# Minibinder design review: holo-[acyl-carrier-protein] synthase

The target is holo-[acyl-carrier-protein] synthase from Lactobacillales.

Target sequence: MIIGLGSDIVEIGRIKQAVERNPRFVSKVLTADELSVYETFSNDVRWYEYVAGRWAAKEAFSKAYGTGISSHLHFHDIEVANDDQGKPYIRSSKLTDQVHLTISHTAHYATATVIIEAL

Starting binder: DDNATYGDFDTDAPPFVDVHILYLAYQDGDPEDRERFVAELRELIAGDESLHRFLRRLARHVGNDQDLLAAFQ

Backbone model:
Amino acid sequence: MIIGLGSDIVEIGRIKQAVERNPRFVSKVLTADELSVYETFSNDVRWYEYVAGRWAAKEAFSKAYGTGISSHLHFHDIEVANDDQGKPYIRSSKLTDQVHLTISHTAHYATATVIIEAL
Amino acid sequence: DDNATYGDFDTDAPPFVDVHILYLAYQDGDPEDRERFVAELRELIAGDESLHRFLRRLARHVGNDQDLLAAFQ
């Protein structure tokens, strides 16, 4: 049974400007594990695409969760990891229900969709 | 207010994204940068009631930022 659905779209250029304007922006959005992956990239296009995708995924999750980003759900409460096939998935201590995630990009936009499913 | 949900705001619309990003910069800014971020937030909101309410929600529920709440009463 689907108990939550959320989506988000963000301009990668806005994320780039945020990263350039505030040196702490990336660490505010990314968890420690996500930041470790971010730091392995040598291409700035990958930097902004990665952060934009994580932003979109976490916003989509917060909408599916029902609160948005709030006192009970911060960016660091939501972690996007990749499985052994490279497929993204969400980890969060805020729920035990199954979470489905997809992330897509164009040259200019990142978007994500999240479904929360009760088992 | 305490009723506001993510559904009350068009959070993926560009102005709301910009408010959210600038709020994050405010949280991390040195004291000397805070007045600059407040001025930028005022320009960005520009009397828009929805953006004003969204900033206050972030300040109240994400950061408990009493100084910012006072600045944007």
């Amino acid at each position: 049974m689907i108990i939550g659905l959320g989506s988000d779209i963000v301009e990668i250029g806005r994320i780039k400007q945020a990263v350039e304007r505030n040196p702490r922006f990336v660490s505010k959005v990314l968890t420690a594990d996500e930041l470790s992956v971010y730091e392995t990239f040598s291409n700035d296009v990958r930097w902004y695409e990665y952060v934009a995708g994580r932003w979109a995924a976490k916003e989509a999750f917060s909408k599916a969760y029902g609160t948005g980003i709030s006192s009970h759900l911060h960016f660091h409460d939501i972690e996007v990891a990749n499985d052994d096939q490279g497929k993204p998935y969400i980890r969060s201590s805020k729920l035990t229900d199954q979470v489905h995630l997809t992330i897509s990009h164009t040259a200019h936009y990142a978007t994500a969709t999240v479904i929360i499913e009760a088992l | 207010d305490d009723n506001a949900t993510y559904g009350d705001f068009d959070t993926d619309a560009p102005p709301f994204v910009d408010v959210h990003i600038l709020y994050l910069a405010y949280q991390d800014g040195d004291p000397e940068d805070r007045e600059r971020f407040v001025a930028e937030l005022r320009e960005l909101i520009a009397g828009d009631e929805s953006l004003h309410r969204f900033l206050r929600r972030l300040a109240r529920h994400v950061g408990n930022d009493q100084d910012l709440l006072a600045a944007f009463q």

All structures and effects on binding described here are computed predictions, not measurements.

## Helix 1 and the loop before it

Trial 1 makes the substitutions P14Y and R57Q in the starting binder, the initial baseline. Binder Pro14 rests on target Arg14, while Arg57, in binder helix 3, only grazes target Thr67. The variant is a poorer predicted binder. It has no reliable placement on the target, so contacts cannot explain the decline.

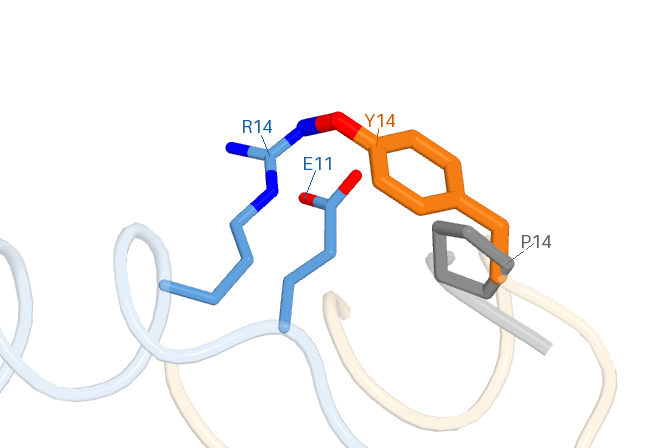
P14Y near target Glu11 and Arg14, with the old side chain gray, the new one orange and target residues blue. Here and below, any dashes link polar atoms that lie close in one sampled model; a bond that most other predictions lack is treated as absent in the text.

Trial 2 pairs D12Y with D28W. Binder Asp12 lies against target Asp8 and Ile9 and forms a salt bridge with Lys63; binder Asp28 touches target Arg24 and pairs with Lys28. Together the substitutions are expected to hurt. The resulting complex is uncertain, but neither aromatic side chain could keep a salt bridge, which may matter.

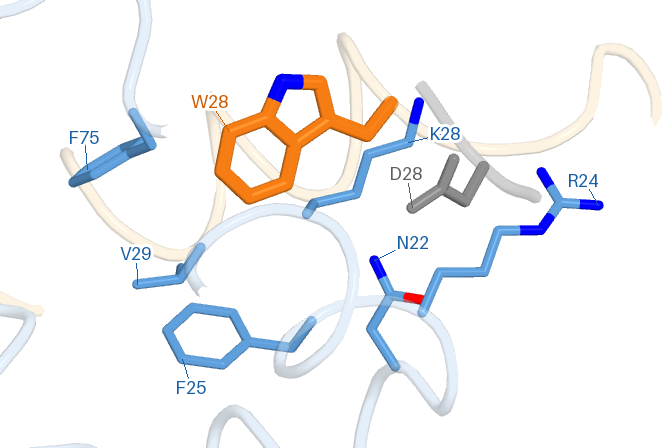
D28W with target Arg24, Phe25 and Lys28.

Trial 3 tests D18W and L22W. Binder Asp18 forms a salt bridge with target Arg14, and binder Leu22 just reaches target Arg21. By the model, binding becomes less likely. No dependable arrangement emerges, though losing the charge opposite target Arg14 is a plausible cost.

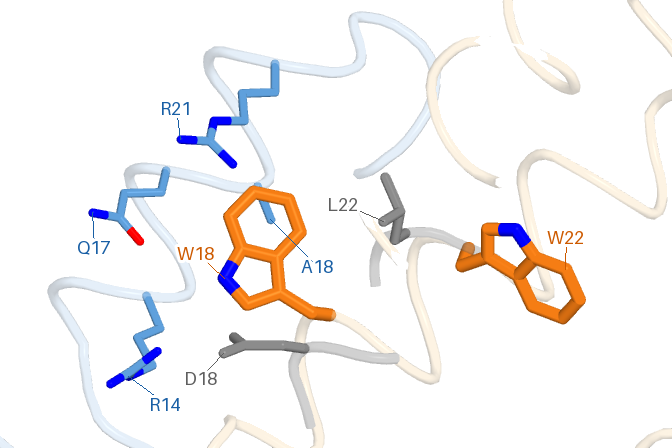
D18W and L22W beside target Arg14, Gln17, Ala18 and Arg21.

Trial 4 makes I21W alone, where the binder's isoleucine nestles against target Ala18, Phe25 and Trp55. Predicted binding is poorer. The model cannot place this variant with confidence; a rigid indole may be too bulky for that hydrophobic patch.

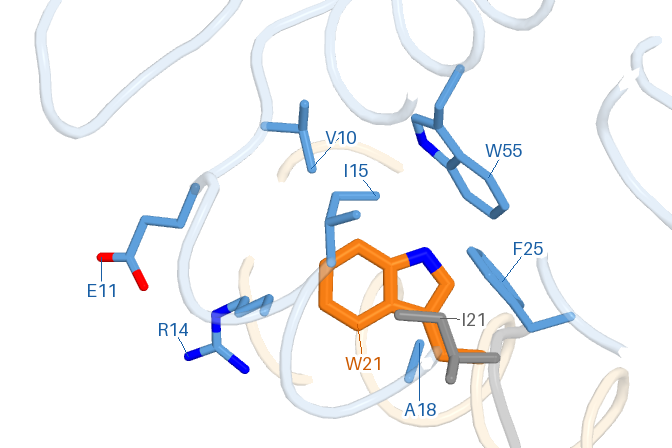
I21W among target Ile15, Ala18, Phe25 and Trp55.

Trial 5 combines H20R and D28Y. Binder His20 contacts target Trp55, Ile69 and Phe75 and hydrogen-bonds to Glu59, while binder Asp28 pairs with target Lys28. The combination is expected to hurt. Its contacts are unresolved, but a long, charged arginine may suit those largely nonpolar neighbours badly.

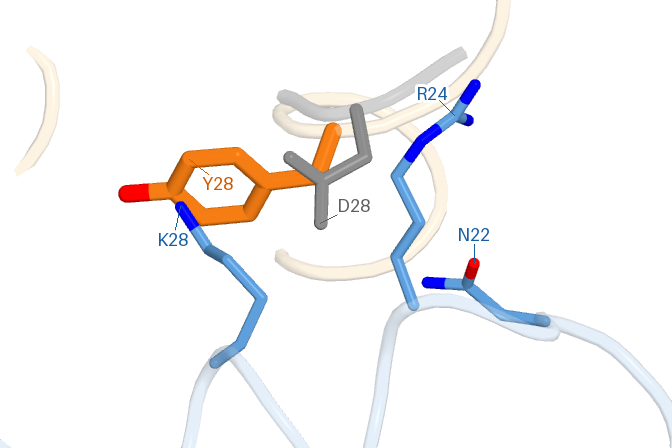
D28Y, overlaid on the baseline's pose, near target Asn22, Arg24 and Lys28.

Trial 6 introduces P14D and Q27E. Binder Pro14 touches target Arg14, and binder Gln27 hydrogen-bonds to target Lys28. This variant is less likely to bind, by the model, and the starting design remains the baseline. There is no trustworthy structure to explain why adding acids near basic target residues does not help here.

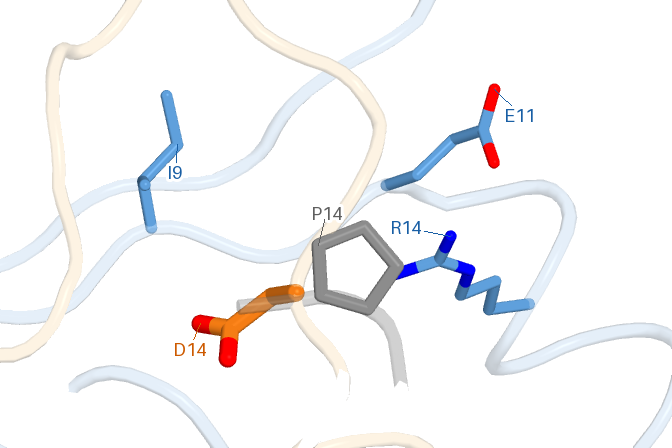
P14D with target Ile9, Glu11 and Arg14.

## Around target Asp8 and Asn22

Trial 7 makes D12S and A25T. Binder Asp12 pairs with target Lys63 but also sits near the negative charge of target Asp8; binder Ala25 touches target Asn22. The result is a far better predicted binder, and both substitutions enter the baseline.

Binder Ser12 hydrogen-bonds to both target Asp8 and Lys63. Binder Thr25 keeps the contact with target Asn22, while binder Leu24 loses target Phe25. A small, neutral hydroxyl probably relieves the repulsion between two acids while still engaging the lysine, although the trial does not separate the two substitutions.

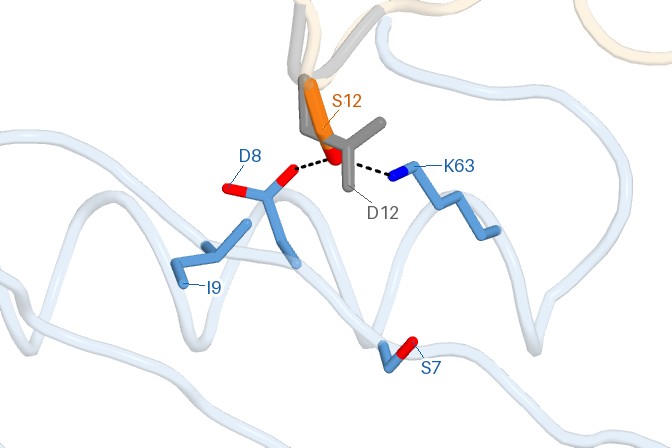
D12S beside target Asp8, Ile9 and Lys63.

## Around target Phe25 and the Ile69 loop

Trial 8 tests I21K with L22A. Binder Ile21 now lies against target Arg14, Ala18, Phe25 and Trp55, and binder Leu22 brushes target Arg21. By the model, binding is far less likely. No convincing complex forms, plausibly because lysine brings a positive charge into a hydrophobic patch beside an arginine.

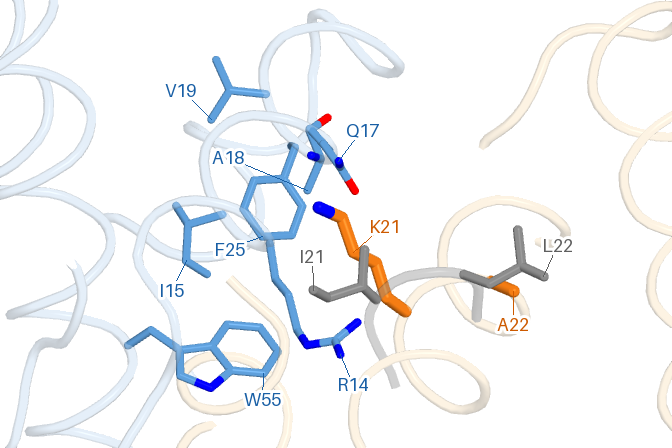
I21K and L22A, superimposed on the baseline's pose, with target Arg14, Ala18, Phe25 and Trp55.

Trial 9 makes I21M in the same patch, along with T25S, where the binder's threonine touches target Asn22. Predicted binding is about unchanged, and the baseline stays. Binder Met21 keeps the isoleucine's partners and adds target Ile15, while binder Ser25 has a backbone hydrogen bond with target Asn22. Nearby binder leucines gain packing, but binder Asp28 loses its salt bridge. The patch seems to tolerate a flexible nonpolar side chain.

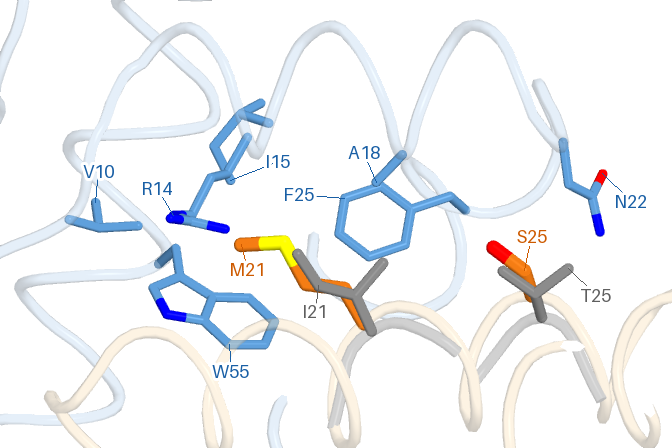
I21M and T25S with target Ile15, Asn22, Phe25 and Trp55.

Trial 10 combines T25L and R57Y. Binder Thr25 rests on target Asn22, and in this baseline binder Arg57 hydrogen-bonds to the backbone of target Thr67 and Ile69. The pair is expected to help greatly and is carried forward.

Binder Leu25 now meets target Phe25, as does binder Leu24, and binder Tyr57 retains the backbone bond to target Ile69. Binder Tyr6 trades packing on target Lys63 for Glu59 and Ile69, while binder Gln27 and Asp28 lose their polar links to target Lys28. Fuller hydrophobic cover of target Phe25 may outweigh those losses, but either substitution could be responsible.

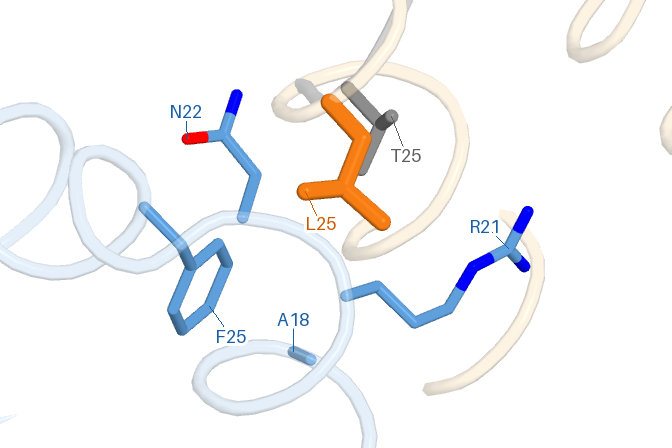
T25L among target Ala18, Arg21, Asn22 and Phe25.

## Around target Trp55 and Glu59

Trial 11 makes S12N and H20L. Binder Ser12 bridges target Asp8 and Lys63, and binder His20 sits against target Trp55, Ile69 and Phe75. The variant is a far poorer predicted binder. Binder Asn12 bonds only to target Lys63, binder Leu20 no longer reaches target Ile69, and binder Phe37 leaves target Arg21. The lost hydrogen bond and the change from a flat ring to a branched side chain could both contribute.

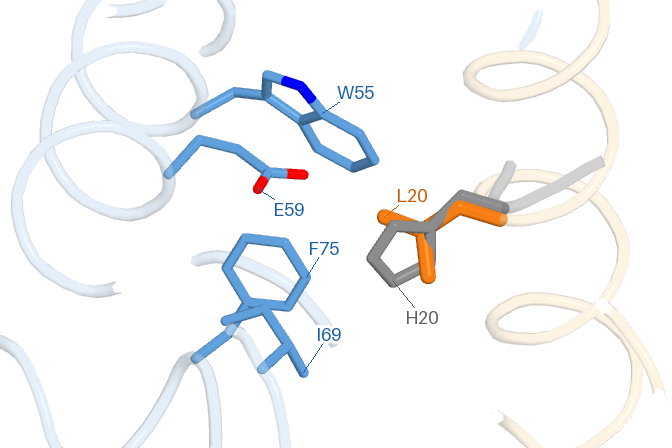
H20L with target Trp55, Glu59, Ile69 and Phe75.

Trial 12 pairs T11Q with H20F. Binder Thr11 makes only glancing contact with target Glu59 and Lys63, and binder His20 again touches target Trp55, Ile69 and Phe75. These substitutions are expected to hurt badly.

Binder Phe20 keeps the histidine's packing partners. Binder Gln11 contacts target Glu59 and bonds to the backbone of target Ile69, while binder Tyr6 loses its hold on both. Glutamine may be displacing the tyrosine, or the site may need histidine's polarity.

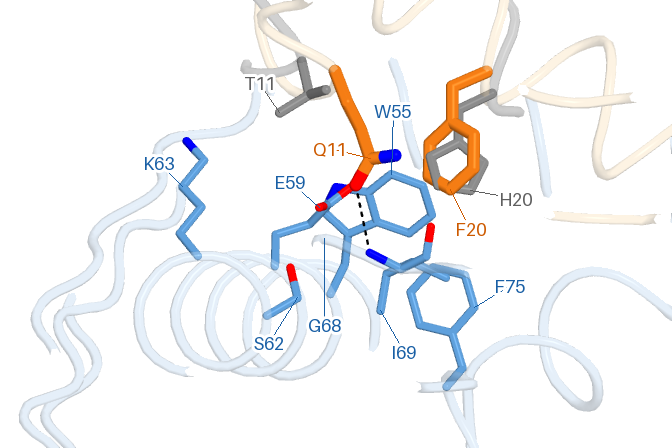
H20F and T11Q near target Trp55, Glu59, Ile69 and Phe75.

Trial 13 tests Y6M and D18W. Binder Tyr6 hydrogen-bonds to target Glu59 and lies along Gly68 and Ile69; binder Asp18 pairs with target Arg14. The model finds binding much less likely. Binder Met6 keeps the loop contacts but loses target Glu59, and binder Trp18 leans on target Arg14 and Gln17 without a salt bridge. Packing on target Lys28 also thins. Nonpolar contact seems a poor replacement for one or both polar interactions.

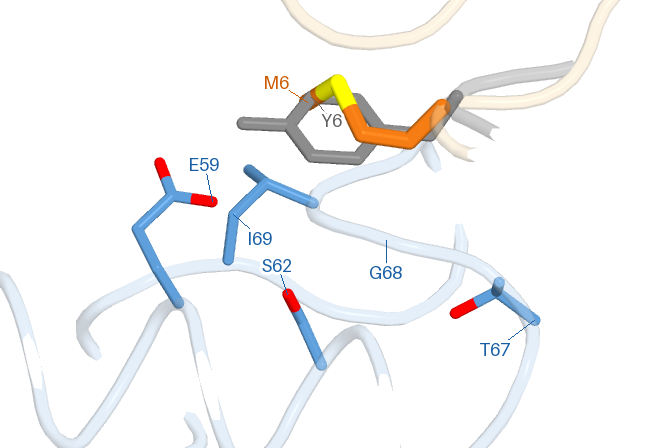
Y6M beside target Glu59, Gly68 and Ile69.

Trial 14 combines Y6F and I21R. Binder Tyr6 bonds to target Glu59, and binder Ile21 occupies the patch around target Phe25 and Trp55. Predicted binding is far poorer. The binder's position is too uncertain to read contacts. Arginine probably suits the patch as badly as lysine, and the missing tyrosine hydroxyl may add to the cost.

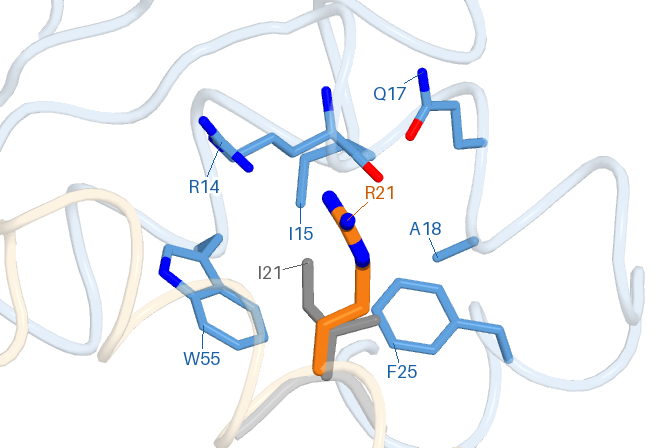
I21R, laid onto the baseline's pose, with target Arg14, Ala18, Phe25 and Trp55.

## The edges at target Arg24 and Ser70

Trial 15 makes D28V alone. Binder Asp28 lies against target Arg24 and Lys28, its salt bridge now going to Arg24. The variant is a better predicted binder and becomes the baseline.

Binder Val28 contacts target Asn22, Arg24 and Lys28, with a backbone hydrogen bond to Arg24. Binder Leu25 gains target Ala18 and Arg21, and binder Gln27 regains its bond to target Lys28. Arginine and lysine have long hydrocarbon stems, and compact packing against them may be worth more here than a salt bridge. The earlier tryptophan and tyrosine may have been too large, though each came with another substitution.

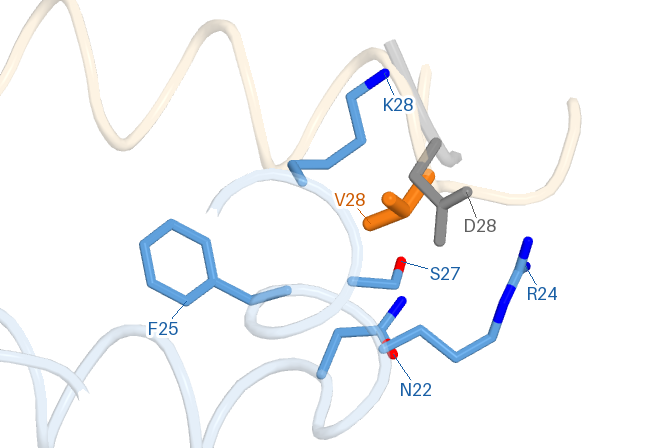
D28V with target Asn22, Arg24 and Lys28.

Trial 16 makes V62I in binder helix 3, where valine touches target Ile69 and Ser70. By the model, binding is about equally likely, so valine stays. Binder Ile62 has the same partners, while binder Leu24 loses target Phe75. The extra carbon appears to add nothing useful.

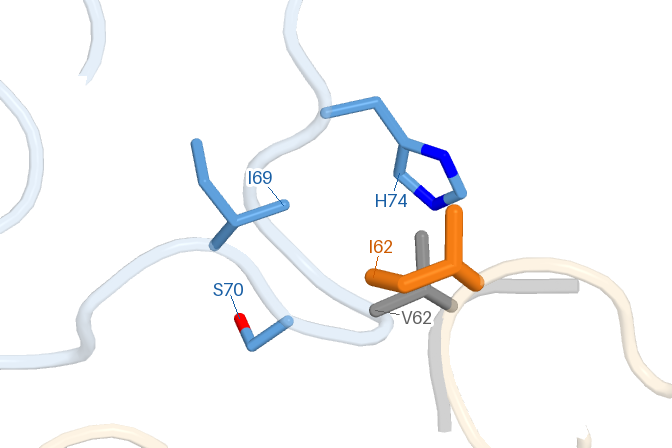
V62I beside target Ile69, Ser70 and His74.

## The interface as a whole

The best design is the baseline from trial 15, a far better predicted binder than the start. Relative to the starting sequence, it carries D12S, A25L, D28V and R57Y.

Final binder: DDNATYGDFDTSAPPFVDVHILYLLYQVGDPEDRERFVAELRELIAGDESLHRFLRYLARHVGNDQDLLAAFQ

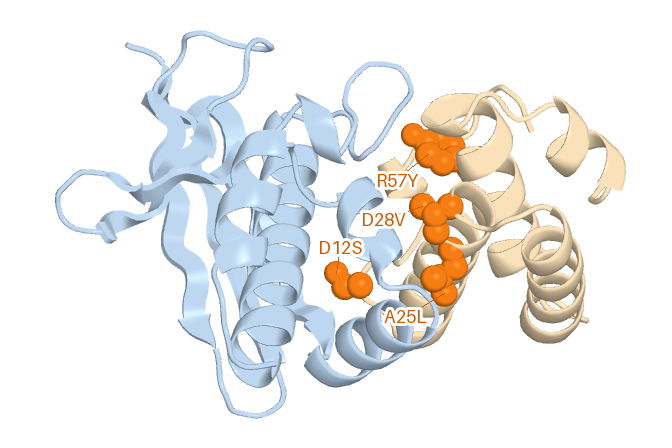
The final complex, with the target pale blue, the binder pale orange and side chains that differ from the start as orange spheres.

The predictions favor a binder helix that covers target Phe25, Trp55 and Phe75 using His20 and medium-sized nonpolar side chains at positions 21, 24 and 25. Isoleucine suits binder position 21, and methionine appears tolerated. At binder position 28 they favor a compact valine against target Arg24 and Lys28, the only gain traced to a single substitution.

Around this core, the favored design makes specific polar contacts: binder Tyr6 with target Glu59, a small neutral Ser12 with target Asp8 and Lys63, and the binder acids Asp18 and Glu40 with target Arg14 and Arg21, respectively. Binder Tyr57, His61 and Val62 hold the target loop from Ile69 to Ser71 through hydrogen bonds to its backbone and packing.

The predictions argue most directly against tryptophan at binder position 21. On the less certain evidence of paired substitutions, they also discourage a positive charge there, an acid at binder position 12, large aromatics at 28, and replacing binder Tyr6, Pro14, Asp18 or His20.